Researcher: The target is ribosome-binding factor A from Gammaproteobacteria: MNKIEDLLHKEIANIFVTRIDNQDIKNNVTITDIKVSKDIRSAIVYFTTLQNNYKKIELSINALKSTIKFYLSKNVHLKRIPDLKFIHDDTVLKGQRINKLLDSLK

The starting binder is a nanobody, numbered sequentially along its chain: QVQLVESGGGLVRPGGSLRLSCAASGSISSMILLGWYRQAPGKQRELVARIGRYGNSNYADSVKGRFTISRDNAKNAVYLQMNSLKPEDTAVYYCNARAGPGGGEQYWGQGTQVTVSS

The predicted pose of the binder on its target:
């Protein structure tokens, strides 16, 4: 499980560098984490960006998920390449705010 | 818990170079994002450079081509090589580490002063 996540993380980061032509994505996006389902059918790919409009970047990356999956299938030897969903790191912002508030009260 | 300590700051002439180091008391190999921030007097702290777990890095436009971030998991350290320094690079530089997405724990160093002056 962790080895598949590490492999996909490394290869997706490489694909962003080597195969993605969109300069806003290529130059500004960092892959931070990947969570793969137990049956390896799906993966959530977390990323962060320097761009203030991360929702636009998130939409753009998810529009490329089939292209990224194609390059993964050429670069990695797995029985199954999971379907990808890219989620911006701050999509958990409400949880961060709640945790931050709780920490500040201590 | 991870403690971060910056070093390598100092006074340098325009066009000079400095290498900042950030030593960690705990393992950085599990950190998803490592970075350098800076804060000049009267300004907000701004991101300078960051590096992911597998080495992909991003830079503020103001430092692209001049600064290089790197990580050495074996030495438990993060570096910032700063070349072609300008007076506007004058700031306190802070090391930062994140353990997880969104709600993950962040760690900050106390900072190291960089002054670029004639």

Modeller: All structures and effects on binding here are plausible guesses from prediction, not measurements.

Researcher: What does Ile32Trp do in the binder's CDR1?

Modeller: It is predicted to weaken binding. Neither version has a reliable placement on the target, so contacts cannot explain why. The starting sequence remains the working design.

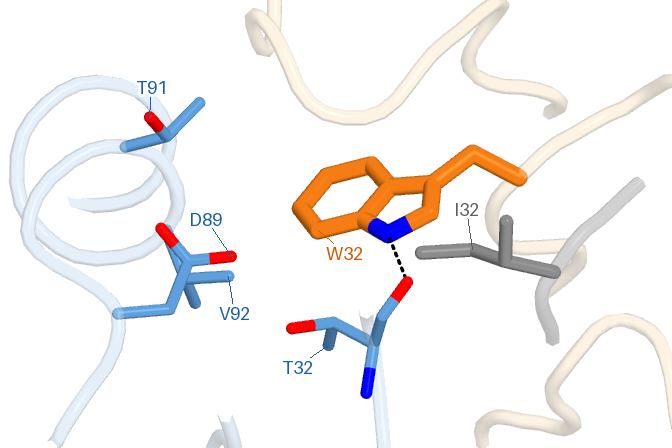
Ile32Trp near target Thr32, Asp89, Thr91 and Val92, with the old side chain gray, the new one orange and target residues blue. Dashes in these pictures mark polar contacts in a single prediction; the text goes by what most predictions agree on, which may be fewer bonds.

Researcher: And Pro101Asp, in CDR3?

Modeller: This edit is expected to hurt and is dropped. It exchanges a rigid ring for a negative charge, but the docking is again too uncertain to support an explanation.

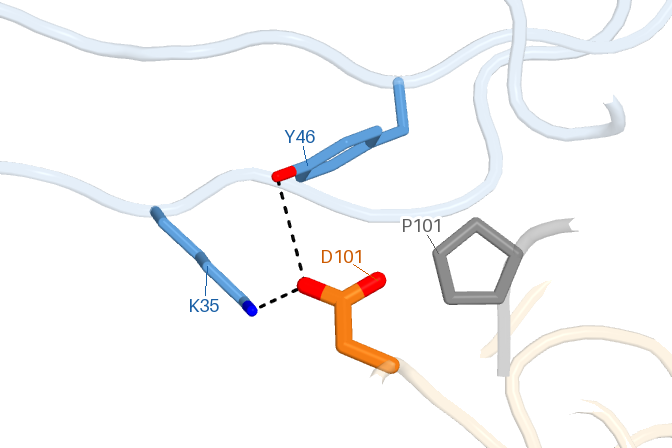
Pro101Asp near target Lys35 and Tyr46, with the old binder laid onto the new pose.

Researcher: What about Arg50Gln, in CDR2?

Modeller: That is predicted to strengthen binding, and it enters the working design. The nanobody now takes a definite position, with Gln50 lightly brushing Thr30 and Thr48 on the target's strands. Such faint contacts suggest that the gain comes from removing a long, charged side chain from an uncharged patch.

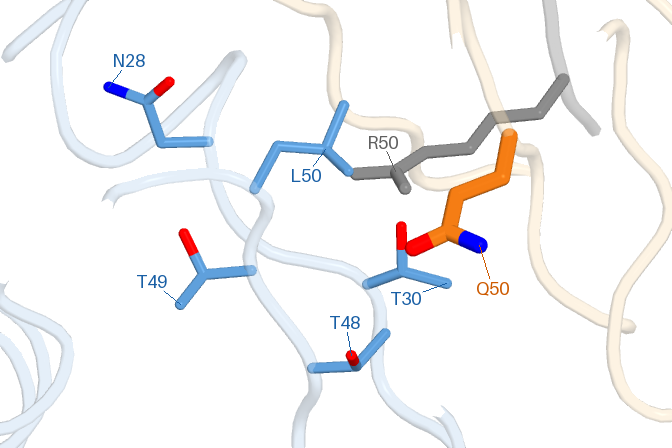
Arg50Gln near target Thr30, Thr48 and Leu50.

Researcher: How does Asn56Arg fare, also in CDR2?

Modeller: It is predicted to be strongly deleterious, so Asn56 stays. The asparagine rests against target Ala13 and Thr30 and hydrogen-bonds to the backbone of Val29 and Ile31. With arginine, the complex no longer has a dependable arrangement. Arginine is probably too long to make those close bonds between helix and strand.

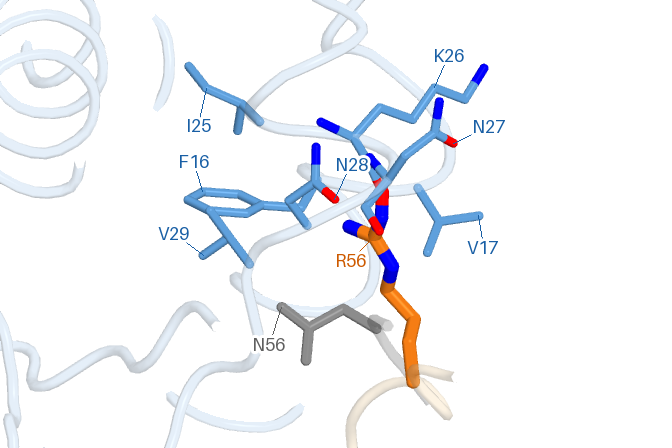
Asn56Arg near target Phe16, Val17, Asn28 and Val29.

Researcher: Suppose Ile32Trp + Pro101Arg are made together.

Modeller: The pair is expected to help, and both are carried forward. Where binder Ile32 only grazes target Thr32, tryptophan lies against it and hydrogen-bonds to its backbone, something an isoleucine side chain cannot do. Binder Pro101 has no lasting contact, whereas arginine reaches target Asp33 and forms a salt bridge. Tryptophan's earlier setback comes in a design lacking Gln50, so the credit here cannot be divided.

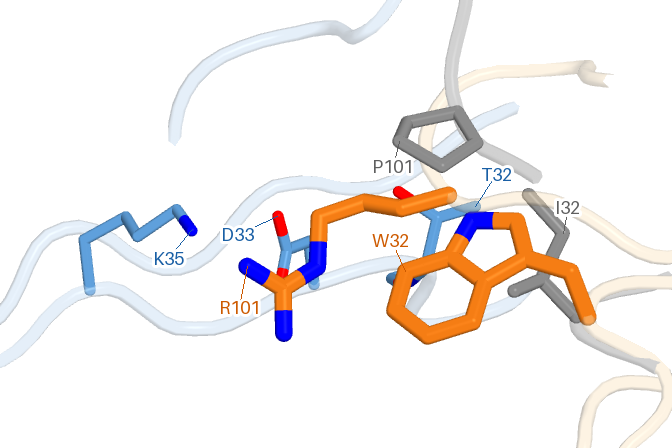
Ile32Trp + Pro101Arg near target Thr32, Asp33 and Lys35.

Researcher: What happens next door in CDR3, with Gly102Tyr?

Modeller: The edit is predicted to be neutral and is not taken up. Glycine skims target Thr91, and tyrosine skims Asp33 instead. The added ring seems to find no surface to settle on.

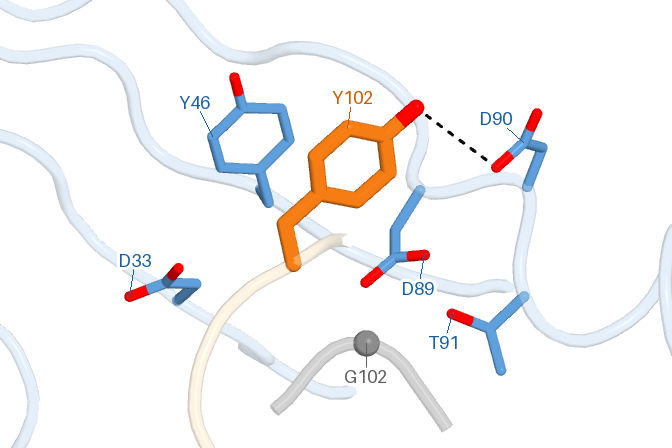
Gly102Tyr near target Asp33, Tyr46, Asp89 and Thr91.

Researcher: And Trp32Ala + Arg101Gly?

Modeller: Together they are predicted to weaken binding greatly, so the working design stands. Alanine gives up tryptophan's packing and hydrogen bond at target Thr32, leaving faint contact there and at Ile31. Glycine loses the Asp33 salt bridge and merely skirts Thr32, Asp33 and Asp89. At least one of the two long side chains evidently matters, though this variant cannot say which.

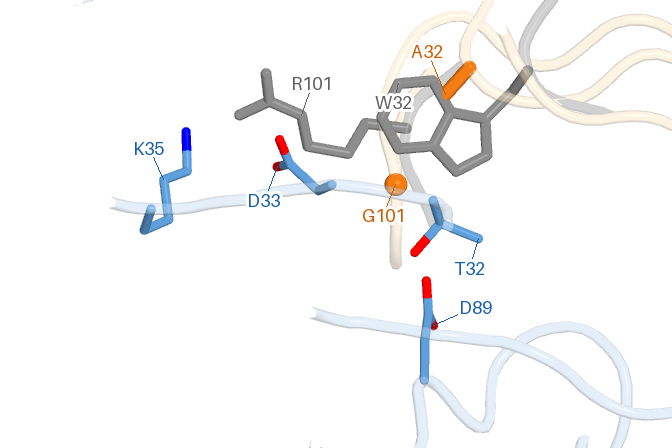
Trp32Ala + Arg101Gly near target Thr32, Asp33 and Asp89.

Researcher: What does Asn56Phe do?

Modeller: It is expected to hurt, and Asn56 is retained. The ring spreads over target Ala13, Phe16, Val29, Thr30 and Ile31, and the residue's main chain hydrogen-bonds to Thr30. However, asparagine's bonds to the backbone of Val29 and Ile31 disappear. Wider hydrophobic contact apparently does not repay the loss of partners for those backbone groups.

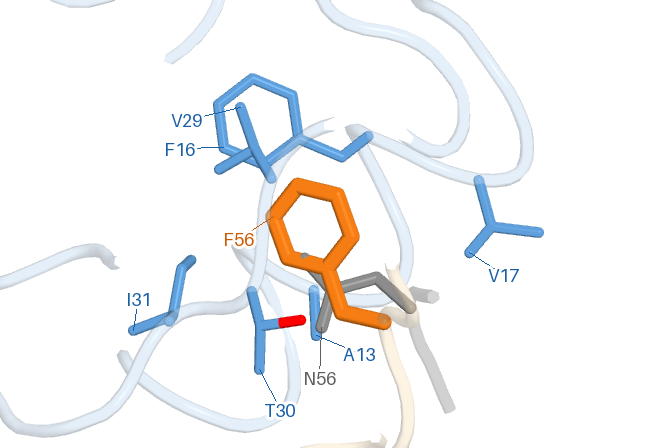
Asn56Phe near target Ala13, Phe16, Val29, Thr30 and Ile31.

Researcher: How about Asn58Ser, further along CDR2?

Modeller: This one is predicted to be beneficial and joins the working design. Serine preserves both the main-chain and side-chain hydrogen bonds to target Thr30, along with the packing on Asn28 and Val29. It lets go of target Leu50, which binder Gln50 now leans on, so the shorter side chain may allow a closer fit.

Elsewhere, binder Gln44 gains contact with target Lys100, binder Leu33 leaves target Thr32, and Arg101 loses its salt bridge to Asp33. The gain may therefore reflect a shift of the whole interface.

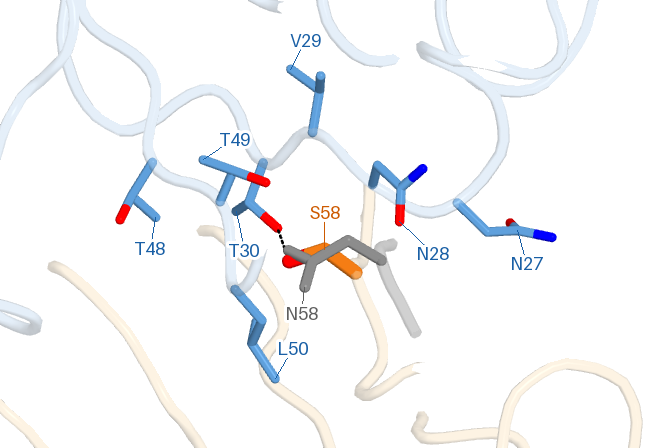
Asn58Ser near target Asn28, Val29, Thr30 and Leu50.

Researcher: And its neighbour, Ser57Ala?

Modeller: Removing that hydroxyl is predicted to strengthen binding, so alanine is kept. Serine only lightly touches target Asn27, Val29 and Thr30, and alanine does the same while also brushing Asn28. Binder Arg53 meanwhile gains a salt bridge to target Asp6. The local contacts explain little, although a subtle change in how CDR2 sits is possible.

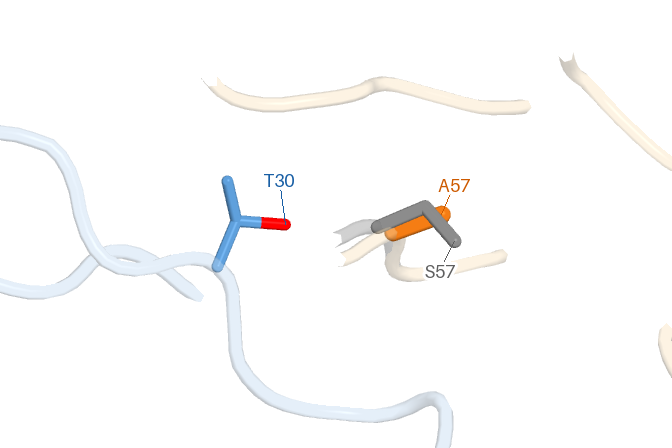
Ser57Ala beside target Thr30.

Researcher: What comes of Gln50Ser?

Modeller: It is expected to hurt badly, and Gln50 stays. Glutamine packs against target Leu50, while serine hardly reaches that residue or Thr30. Binder Arg98 also loses its contact with target Val92. Taken with the original arginine, this suggests that the position needs an uncharged side chain long enough to fill the space.

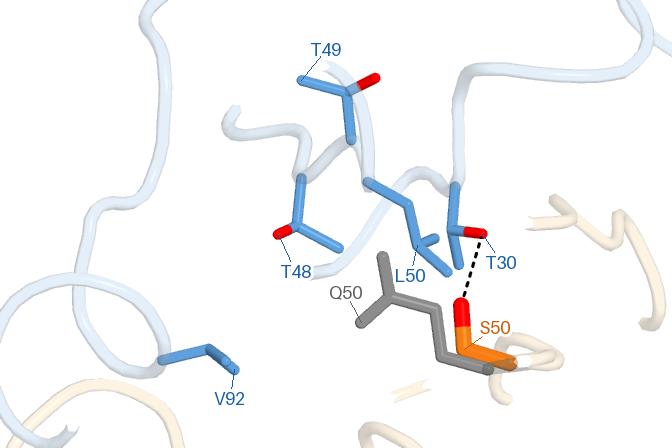
Gln50Ser near target Thr30, Thr48, Leu50 and Val92.

Researcher: What about Gly52Ala + Tyr59Leu, both in CDR2?

Modeller: The combination is predicted to be strongly deleterious, and neither edit is kept. Binder Tyr59 lies against target Asn27, and their backbones share a hydrogen bond. Leucine loses both interactions, leaving glancing contact with Asn27 and Leu50. At binder position 52, alanine adds a light touch on target Thr32 to glycine's on Thr30 and Ile31. Either losing the ring or crowding the strand with a methyl group could be responsible.

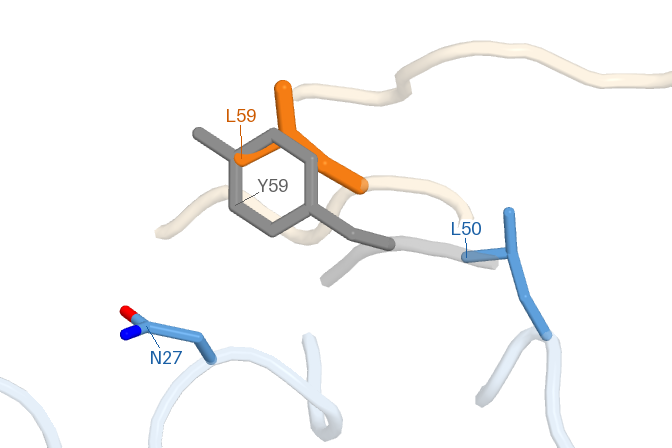
Tyr59Leu near target Asn27 and Leu50.

Researcher: And Asn56Ser + Gly102Tyr?

Modeller: These are expected to help, and both enter the working design. Ser56 still sits against target Ala13 and Thr30 and bonds to the backbone of Ile31. It gives up asparagine's bond to Val29 and packing on Ile31, but gains a main-chain bond to Thr30. Tyr102 makes no consistent contact, where glycine grazes target Thr91. Elsewhere, binder Trp32 leaves target Asp89, and the salt bridge from binder Arg53 to target Asp6 is lost.

Serine is the likelier contributor, since a small polar group suits this spot and tyrosine alone is neutral in an earlier design. No variant isolates serine, however.

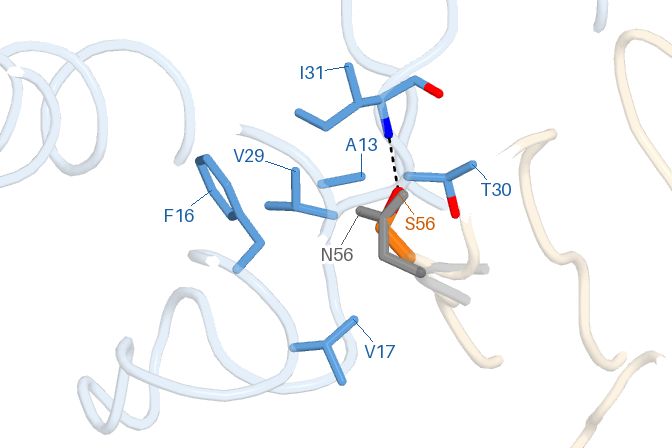
Asn56Ser near target Ala13, Val29, Thr30 and Ile31.

Researcher: How does Arg53Asn + Tyr54Gln turn out, in CDR2?

Modeller: The prediction is for much weaker binding, so both edits are discarded. Arg53 lightly contacts Asp6 and His9 on the target's first helix, and asparagine reaches only His9. Gln54 packs against His9 and Lys10 just as tyrosine does. These small differences do not account for so large a drop, though losing a broad ring or a positive charge near Asp6 might contribute.

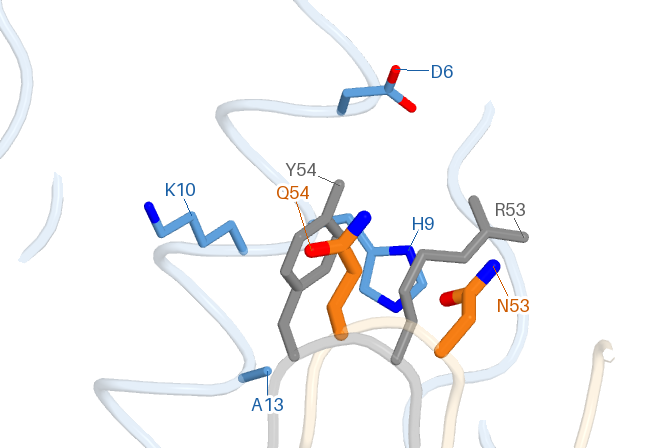
Arg53Asn + Tyr54Gln near target Asp6, His9 and Lys10.

Researcher: What does Ala99Pro do in CDR3?

Modeller: It is predicted to be neutral, and alanine stays. Neither residue makes sustained contact with the target, and the loop appears to tolerate proline's stiffer backbone without profiting from it.

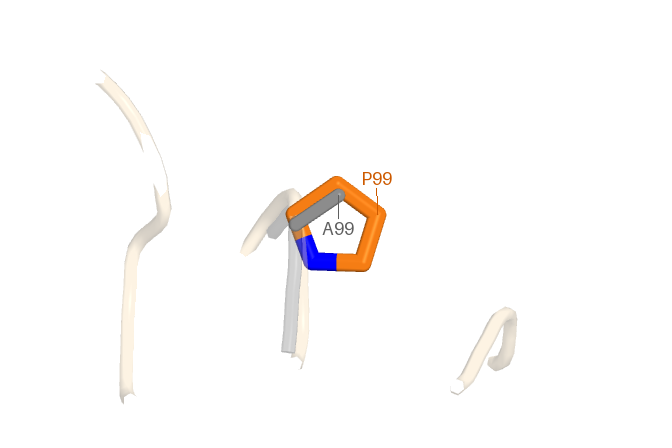
Ala99Pro, with no target residue close enough to be drawn.

Researcher: And Gln106Glu, also in CDR3?

Modeller: Binding is expected to stay about the same, so the edit is left out. Glutamine has no persistent contact, and glutamate only brushes target Asn99, which offers no opposite charge to pair with.

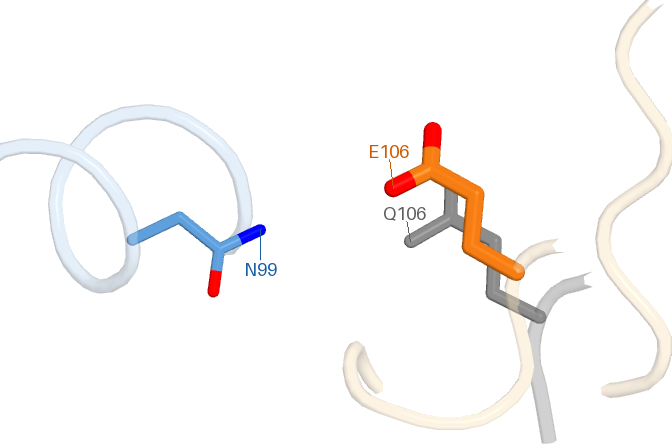
Gln106Glu near target Asn99.

Researcher: Which design comes out best overall?

Modeller: It carries Ile32Trp + Arg50Gln + Asn56Ser + Ser57Ala + Asn58Ser + Pro101Arg + Gly102Tyr. It is predicted to bind far more strongly than the start, with a confidently modelled interface.

Its sequence is: QVQLVESGGGLVRPGGSLRLSCAASGSISSMWLLGWYRQAPGKQRELVAQIGRYGSASYADSVKGRFTISRDNAKNAVYLQMNSLKPEDTAVYYCNARAGRYGGEQYWGQGTQVTVSS

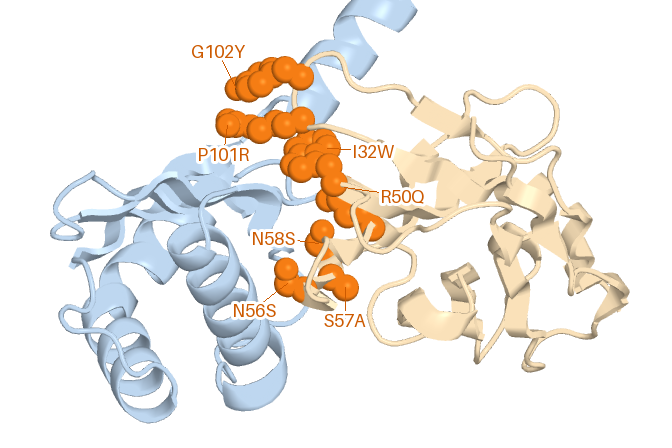
The whole final complex, with the target pale blue, the binder pale orange and side chains that differ from the start as orange spheres.

Researcher: So what does this target want from a binder?

Modeller: The predictions favor a CDR2 that fits closely along the target's loop and strand from Asn27 to Ile31. Small polar side chains at binder positions 56 and 58 hydrogen-bond to target Ile31 and Thr30, with alanine between them. Binder Tyr59 pairs with the backbone of target Asn27, and the uncharged, medium-length Gln50 meets target Leu50.

Larger side chains are favored around that core. Binder Trp32 bonds to target Thr32 and covers Thr91 and Val92, while Tyr54 rests on His9 and Lys10. Binder Arg101 lies against target Tyr46 and, in the final design, forms salt bridges with both Asp33 and Asp89. Further support comes from binder Arg98 on target Val92, and from framework residues Leu47, Asp61 and Lys64 on target Leu50, Gln51 and Asn28, respectively.

On the binder, the predictions argue against arginine or phenylalanine at 56, arginine or serine at 50, and probably aspartate at 101. They also disfavor shrinking Trp32 and Arg101 together, and the paired replacements of Gly52 and Tyr59 or of Arg53 and Tyr54. Single edits at 99, 102 and 106, which have little contact with the target, are expected to change little.